# Fitting an antibody to a helical face of valyl-tRNA synthetase

How do you grip a surface that is oily in the middle and charged around the edge? Our site on Pseudomonas valyl-tRNA synthetase poses that problem: its helices display methionines and aromatic rings, bordered by acids and bases. The structures and outcomes we will discuss are plausible model predictions that no experiment has checked.

Here is the target: MRNIRIALISFGVAGLAMSAQARELMPNDRYMCSWGAGTAARAQELKLAGVSLYAARQKIHSYKFSKSWMRMMAMGITEQTYDSPTRFKPEAVRQSFYNDCVKYKLARK

Here is our starting antibody Fv: VH: QVQLVQSGAEVKKPGASVKVSCETSGYTFARFPISWVRQAPGHGLEWMGWIWPIINRTNYAQKLQGRVTMTTDTSTSTAYMELRSLRSDDTAVYYCARGDDDDMGFAYWGQGTLVTVSS VL: DIQMTQSPSSVSASVGDRVTITCRASQGISNELAWFQHKPGKAPKLLIYAASSLQSGVPSRFSGSGSGTDFTLTISSLQPEDFATYYCQQYYDLSITFGQGTRLEIK

Predicted starting complex, target first:
Amino acid sequence: MRNIRIALISFGVAGLAMSAQARELMPNDRYMCSWGAGTAARAQELKLAGVSLYAARQKIHSYKFSKSWMRMMAMGITEQTYDSPTRFKPEAVRQSFYNDCVKYKLARK
Amino acid sequence: QVQLVQSGAEVKKPGASVKVSCETSGYTFARFPISWVRQAPGHGLEWMGWIWPIINRTNYAQKLQGRVTMTTDTSTSTAYMELRSLRSDDTAVYYCARGDDDDMGFAYWGQGTLVTVSS
Amino acid sequence: DIQMTQSPSSVSASVGDRVTITCRASQGISNELAWFQHKPGKAPKLLIYAASSLQSGVPSRFSGSGSGTDFTLTISSLQPEDFATYYCQQYYDLSITFGQGTRLEIK
């Protein structure tokens, strides 16, 4: 579907580091929403499996992100997921995050 | 071009609240967090917190927890910072700031809002 | 929170001098550190991001180095307009923190 096409854009390849063109290929609203939704689902999986928030944060700190916003977004989403009292299935969390993210982007001024 | 424009100076009495606005333009408002930073006379820069609309998350400096609320209005691309139970040592210039598209170092700053708290 | 400690607290130097300011983090922050110049009555100005990357429009006499816990801002040849207070900032953690500042005075 459309999201799969956006999610297949390799942001690691933007390490070719060209000017504004490389930057335009990296940030994409639908890619950010899809990536964030995947992060939320993964965080929910860890939460349901009984992994502590501390351990989840350590995993994120050990991962090498290509951009600082990705690590900050991963940290923020993970803390948000753990703060929620709900125990929805990870895929429900993924879909909810994605839908909210897209609605927010489309409501932009 | 990215622009952050803040509301005007305010004079408040101890115990009151203040709400400073930061109207943004030139970028997709929700994509990155807006931070608030203040500087009291004779002091260094103090980060107060950030709000990141796309992940529906706020994070406040520990010293201000319970006294500060950060909100946004997406329809006007405006961020707000409210500080309650004001004390004289809250007298400061308050800034909104955000990182660049690729990095979270604060590349863009509002012009600053002086808040004076006096009896 | 990650504490950022700057050194020295103030420095007095002459035009043309090489000036070095250091910043130490209480834990590893990789390269997620920025340097700011702040003059009275103005918003802070970003000089360096990602520890060593020069912000667009900043003079090349400014440079940054370091990784992990120890970071350095260097001004290779001090100019009169460099009189300011300099701050480091970590953005490794969600709770962002600044160093306490280094005041640079020109003799």

Numbering runs sequentially along each chain. Antibody residues are marked VH or VL; the rest belong to the target.

## VH W52L

We begin in CDR-H2, where VH W52 rests against M72 and M73. If we substitute leucine, binding is likely to be far poorer. The model finds no reliable pose, perhaps because leucine cannot cover the methionines as a broad indole ring does. We keep the starting design.

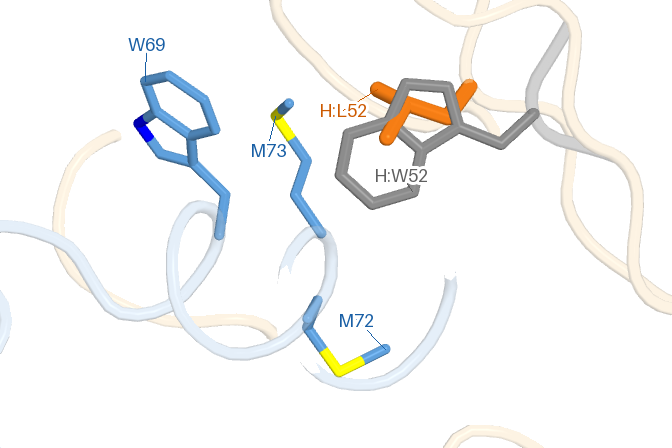
VH W52L beside W69, M72 and M73, with the old side chain gray, the new one orange and target residues blue. In every panel, a dashed line is a polar contact in that particular model; some don't hold up in repeat predictions, and the text doesn't count them.

## VH R31S

In CDR-H1, VH R31 forms a salt bridge with D29 and touches M32, but lies near the like-charged K105. Evaluated with serine here, the variant is predicted to bind about as strongly as the start. Serine keeps M32 and hydrogen-bonds to K105, so losing an attraction may offset relieving a repulsion. Arginine stays.

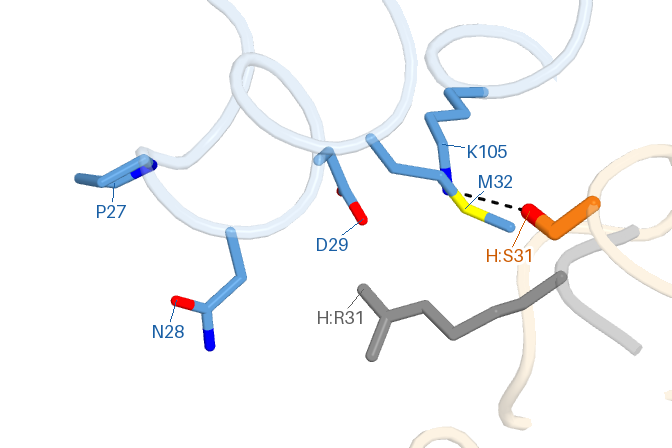
VH R31S with target D29, M32 and K105.

## VH T28N + VL Y92F

VH T28 only grazes K105 and R108. VL Y92, in CDR-L3, lies against H61 and hydrogen-bonds to it, while its backbone bonds to R71. Together, the mutations appear to improve predicted binding, giving a new best design so far.

The asparagine hydrogen-bonds to D29 and R108. The phenylalanine packs against H61 and R71, and VL D93 takes over hydrogen bonding to H61. Either mutation could be responsible.

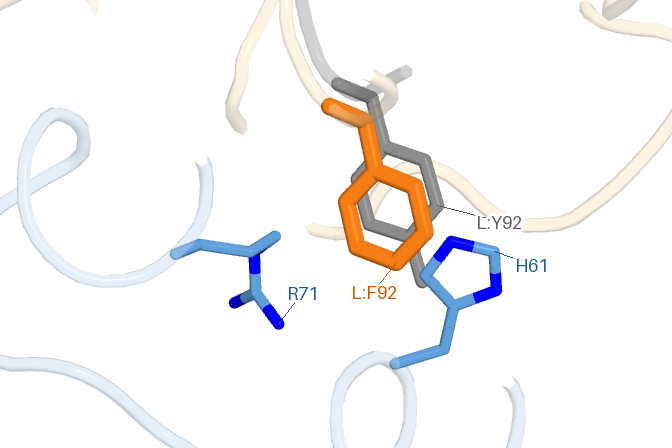
VL Y92F with target H61 and R71.

## VL Y91S

Next door, VL Y91 leans on S68. The serine mutant should, by prediction, bind less avidly than the best design so far. Backbone hydrogen bonds to R71 appear, but both this position and VL E32 lose their packing on S68. The ring may help seat the neighboring loops, and we keep it.

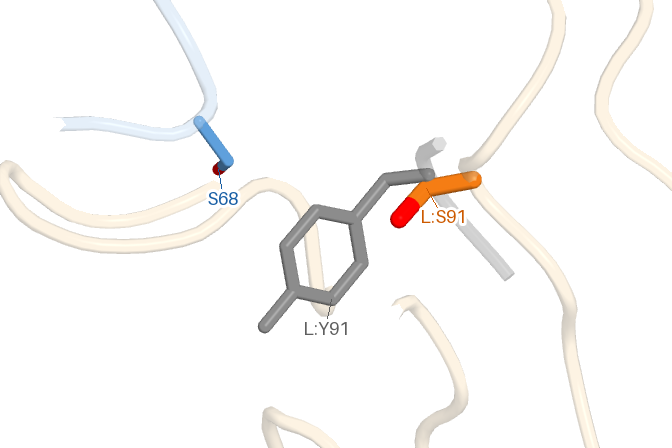
VL Y91S with target S68.

## VH P53M

VH P53, in CDR-H2, contacts Y104. When we introduce methionine, predicted binding holds steady. The new side chain scarcely reaches Y104, suggesting that this contact matters little. Proline stays.

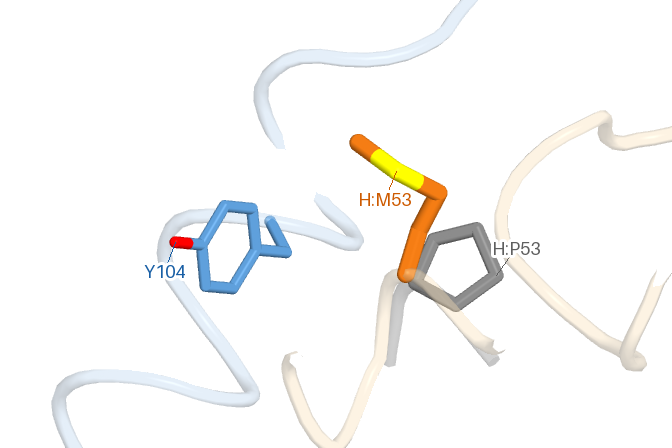
VH P53M with target Y104.

## VH N28R + VL D93T

VH N28 hydrogen-bonds to D29 and R108, while VL D93 pairs with target R57 and bonds to H61. Against the best design so far, these mutations are predicted to leave a much poorer binder, with no dependable pose. One puts positive charge near R108 and the other removes a salt-bridging acid. Either could hurt, and we take neither.

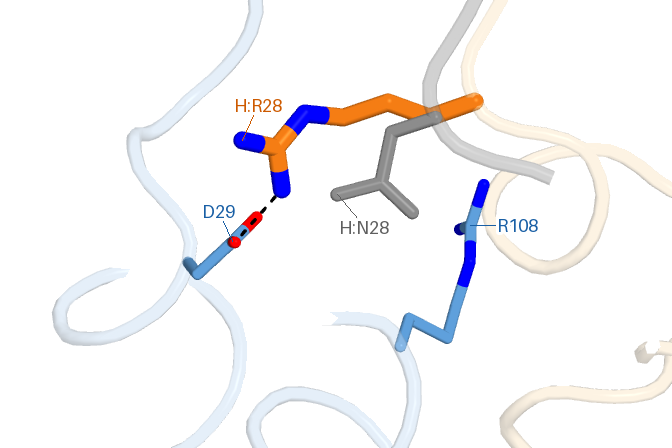
VH N28R with target D29 and R108.

## VH W50S + VL E32Q

VH W50 just brushes M72. VL E32, in CDR-L1, touches S68 and forms a salt bridge with R71. If we make both mutations, binding is likely to be much weaker. No convincing complex emerges, so we drop them. Glutamine cannot supply the charge, and serine may leave a cavity beneath the loops; we cannot separate those effects.

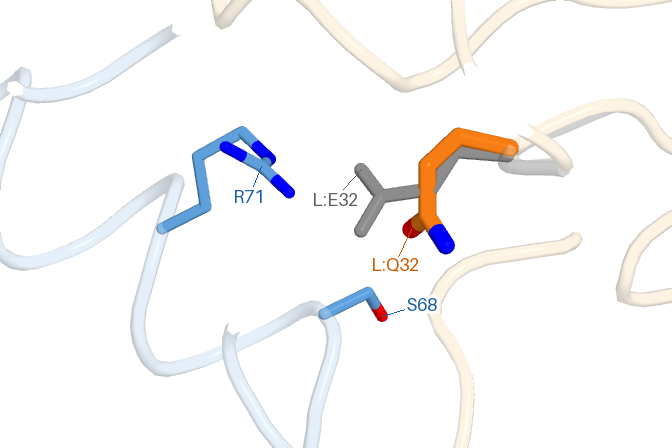
VL E32Q laid onto the earlier design's pose, with target S68 and R71.

## VL F92A + VL I96V

VL F92 lies against H61 and R71, whereas VL I96 hardly meets M72. Evaluated together, these mutations give far weaker predicted binding and no settled pose. Losing the ring is the more obvious suspect, though the smaller valine might also loosen CDR-L3. We discard both.

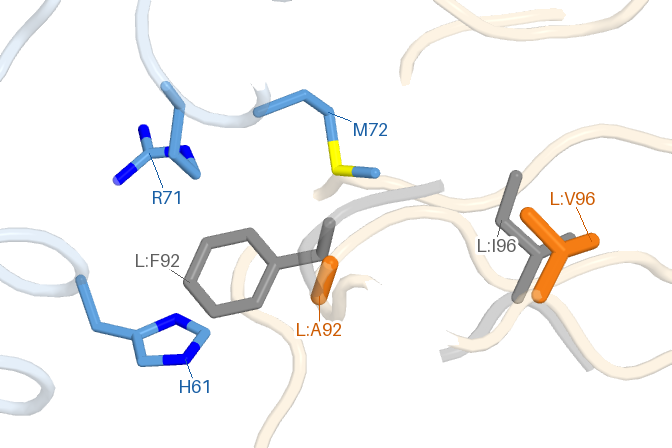
VL F92A + VL I96V with target H61, R71 and M72.

## VH I55L + VL F92L

VH I55 nestles among M73, G76, I77 and F97, its backbone bonded to Q80. VL F92 again starts against H61 and R71. The two leucines appear to impair predicted binding severely, and the model cannot place the antibody with confidence. Both positions remain hydrophobic, so shape may be the issue: isoleucine's branching, phenylalanine's flat face, or both. Neither mutation is kept.

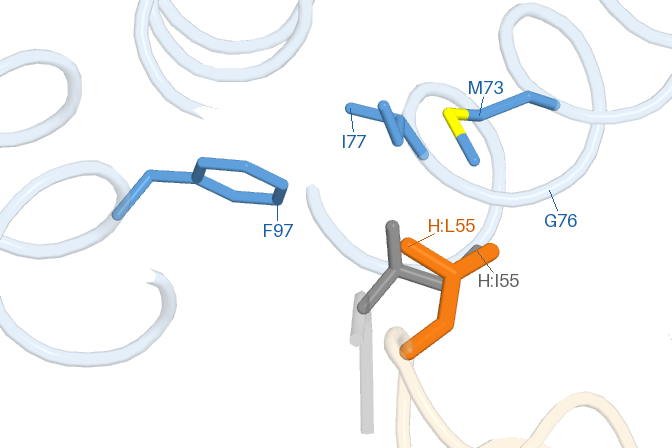
VH I55L with target M73, G76, I77 and F97.

## VH F29Q + VH W52V

VH F29 makes only glancing contact with R108, while VH W52 covers M72 and M73. This mutant is expected to bind far less avidly than the best design so far. It has no reliable pose, and we set it aside. That echoes VH W52L, although replacing VH F29 could also disturb the fold of CDR-H1.

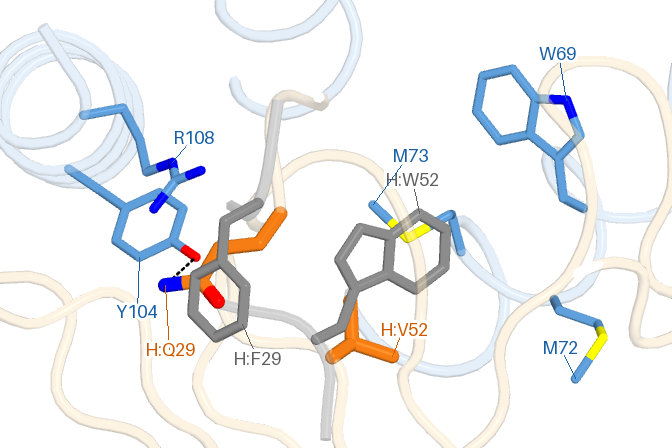
VH F29Q + VH W52V with target W69, M72, M73, Y104 and R108.

## VH N28Q

We return to VH N28 and its hydrogen bonds to D29 and R108. When glutamine is introduced, modelled binding stays about level. The longer amide only skims D29, K105 and R108, so those bonds seem dispensable. We retain asparagine.

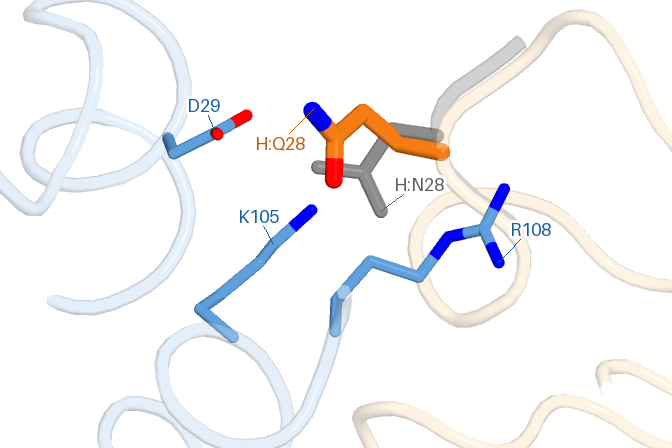
VH N28Q with target D29, K105 and R108.

## VH R57K

VH R57, in CDR-H2, touches G76 and forms salt bridges with E79 and D83. Against the best design so far, lysine is predicted to make a better binder, and we carry it forward. It keeps G76 and E79 but gives up D83, and VH D102 loses its salt bridge to K67. These contacts do not explain the gain.

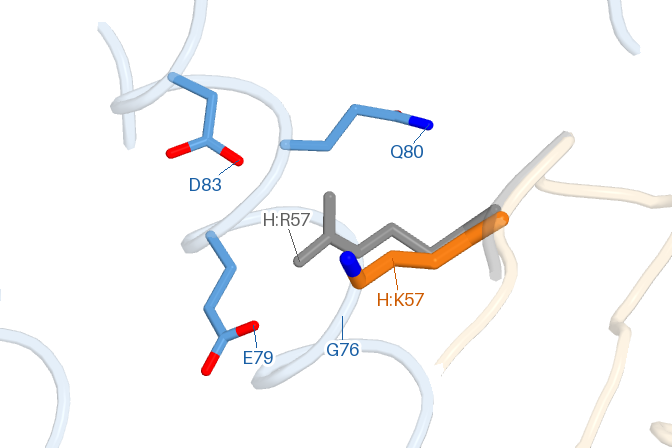
VH R57K with target G76, E79, Q80 and D83.

## VH I54L + VH K57L

VH I54 sits against M32, C33, C101 and K105, and VH K57 touches G76 and pairs with E79. If both become leucine, binding is likely to be far poorer. No credible pose results, and we reject the pair. Leaving E79 without its positive partner is a plausible cause, though this variant alone cannot tell us.

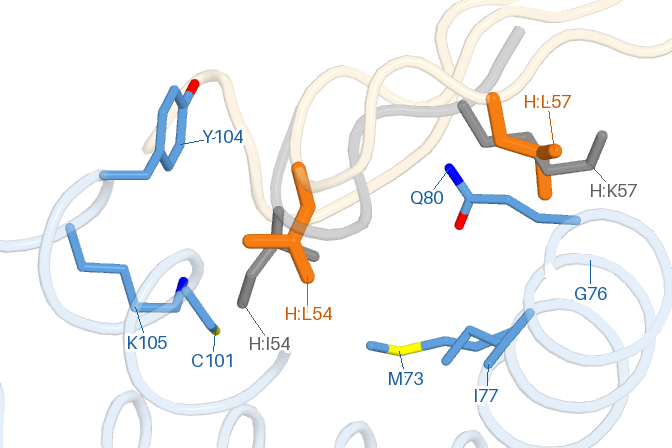
VH I54L + VH K57L with target G76, Q80, C101 and K105.

## VH R31K + VH K57P

VH R31 contacts target N28 and M32 and pairs with D29; VH K57 still meets G76 and E79. Evaluated with lysine and proline, respectively, the antibody is predicted to bind much more weakly, without a trustworthy pose. Since VH position 31 tolerated serine, suspicion leans toward proline, which removes a charge and constrains the backbone. We keep neither.

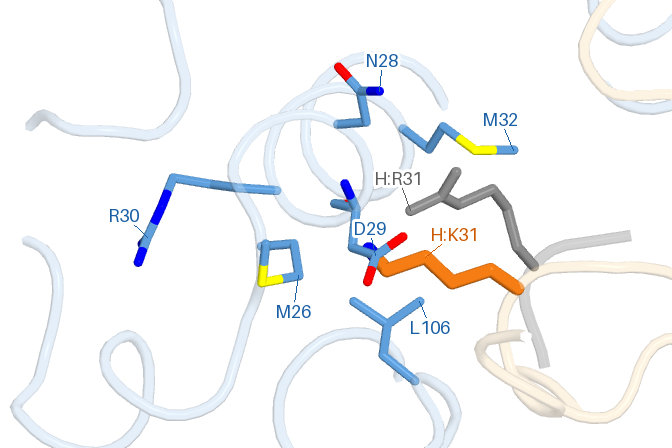
VH R31K laid onto the earlier design's pose, with target N28, D29 and M32.

## VH P53L + VH I54L

By now VH P53 has no consistent target contact, while VH I54 touches M32, C33, C101 and K105. The paired leucines appear to improve predicted binding, and we adopt them.

VH L53 also makes no lasting contact. VH L54 keeps M32 and C101, trading C33 and K105 for M73. Leucine may suit that oily patch, or removing proline may let the loop adjust. This result also points toward VH K57L as the earlier culprit, unless VH P53L compensates for VH I54L.

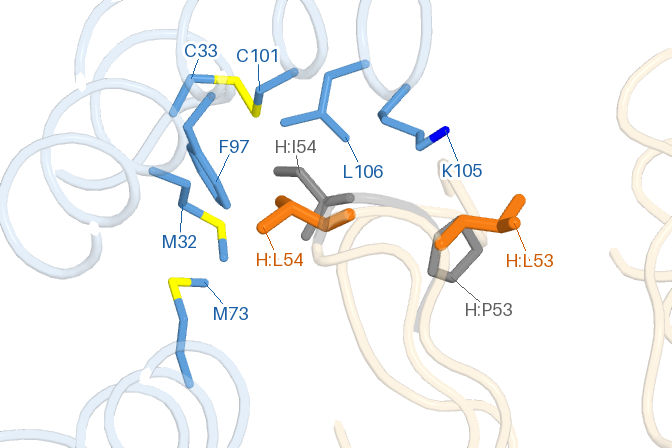
VH P53L + VH I54L with target M32, C33, M73, C101 and K105.

## What this target wants

Our overall best carries VH T28N + P53L + I54L + R57K and VL Y92F. It has a confidently modelled interface and is predicted to bind far better than the start.

Here is its sequence: VH: QVQLVQSGAEVKKPGASVKVSCETSGYNFARFPISWVRQAPGHGLEWMGWIWLLINKTNYAQKLQGRVTMTTDTSTSTAYMELRSLRSDDTAVYYCARGDDDDMGFAYWGQGTLVTVSS VL: DIQMTQSPSSVSASVGDRVTITCRASQGISNELAWFQHKPGKAPKLLIYAASSLQSGVPSRFSGSGSGTDFTLTISSLQPEDFATYYCQQYFDLSITFGQGTRLEIK

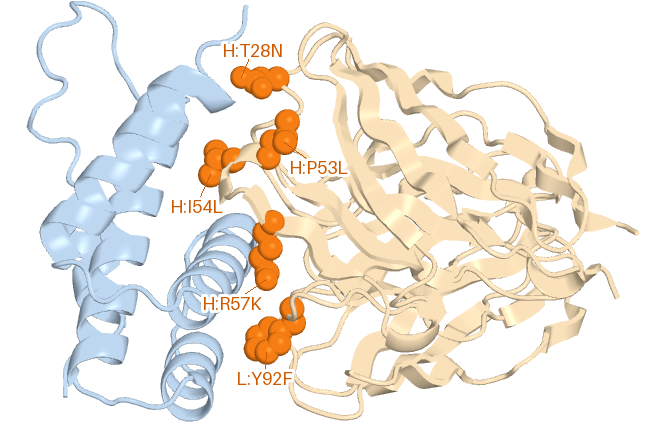
The whole final complex, with the target pale blue, the antibody pale orange and side chains that differ from the start as orange spheres.

The predictions favor a closely fitted hydrophobic center: VH W52 over M72 and M73, VH I55 among M73, I77 and F97, and VH L54, alongside VH L53, reaching M32 and C101. VH M104 and VL L94 add packing around M72, though neither was varied. They also favor aromatic rings at VL 91, beside S68, and VL 92, against H61 and R71.

Around the edge, the favored design matches charges: VH K57 with E79, VL E32 with R71, and VL D93 with target R57. VH positions 28, 31 and 53 tolerate some variation.

The clearest things to avoid, by prediction, are shrinking VH W52 or VL Y91. Be wary, too, of neutralizing those charged partners or replacing VH I55 or VL F92 with other aliphatic residues, although that evidence comes only from paired mutations.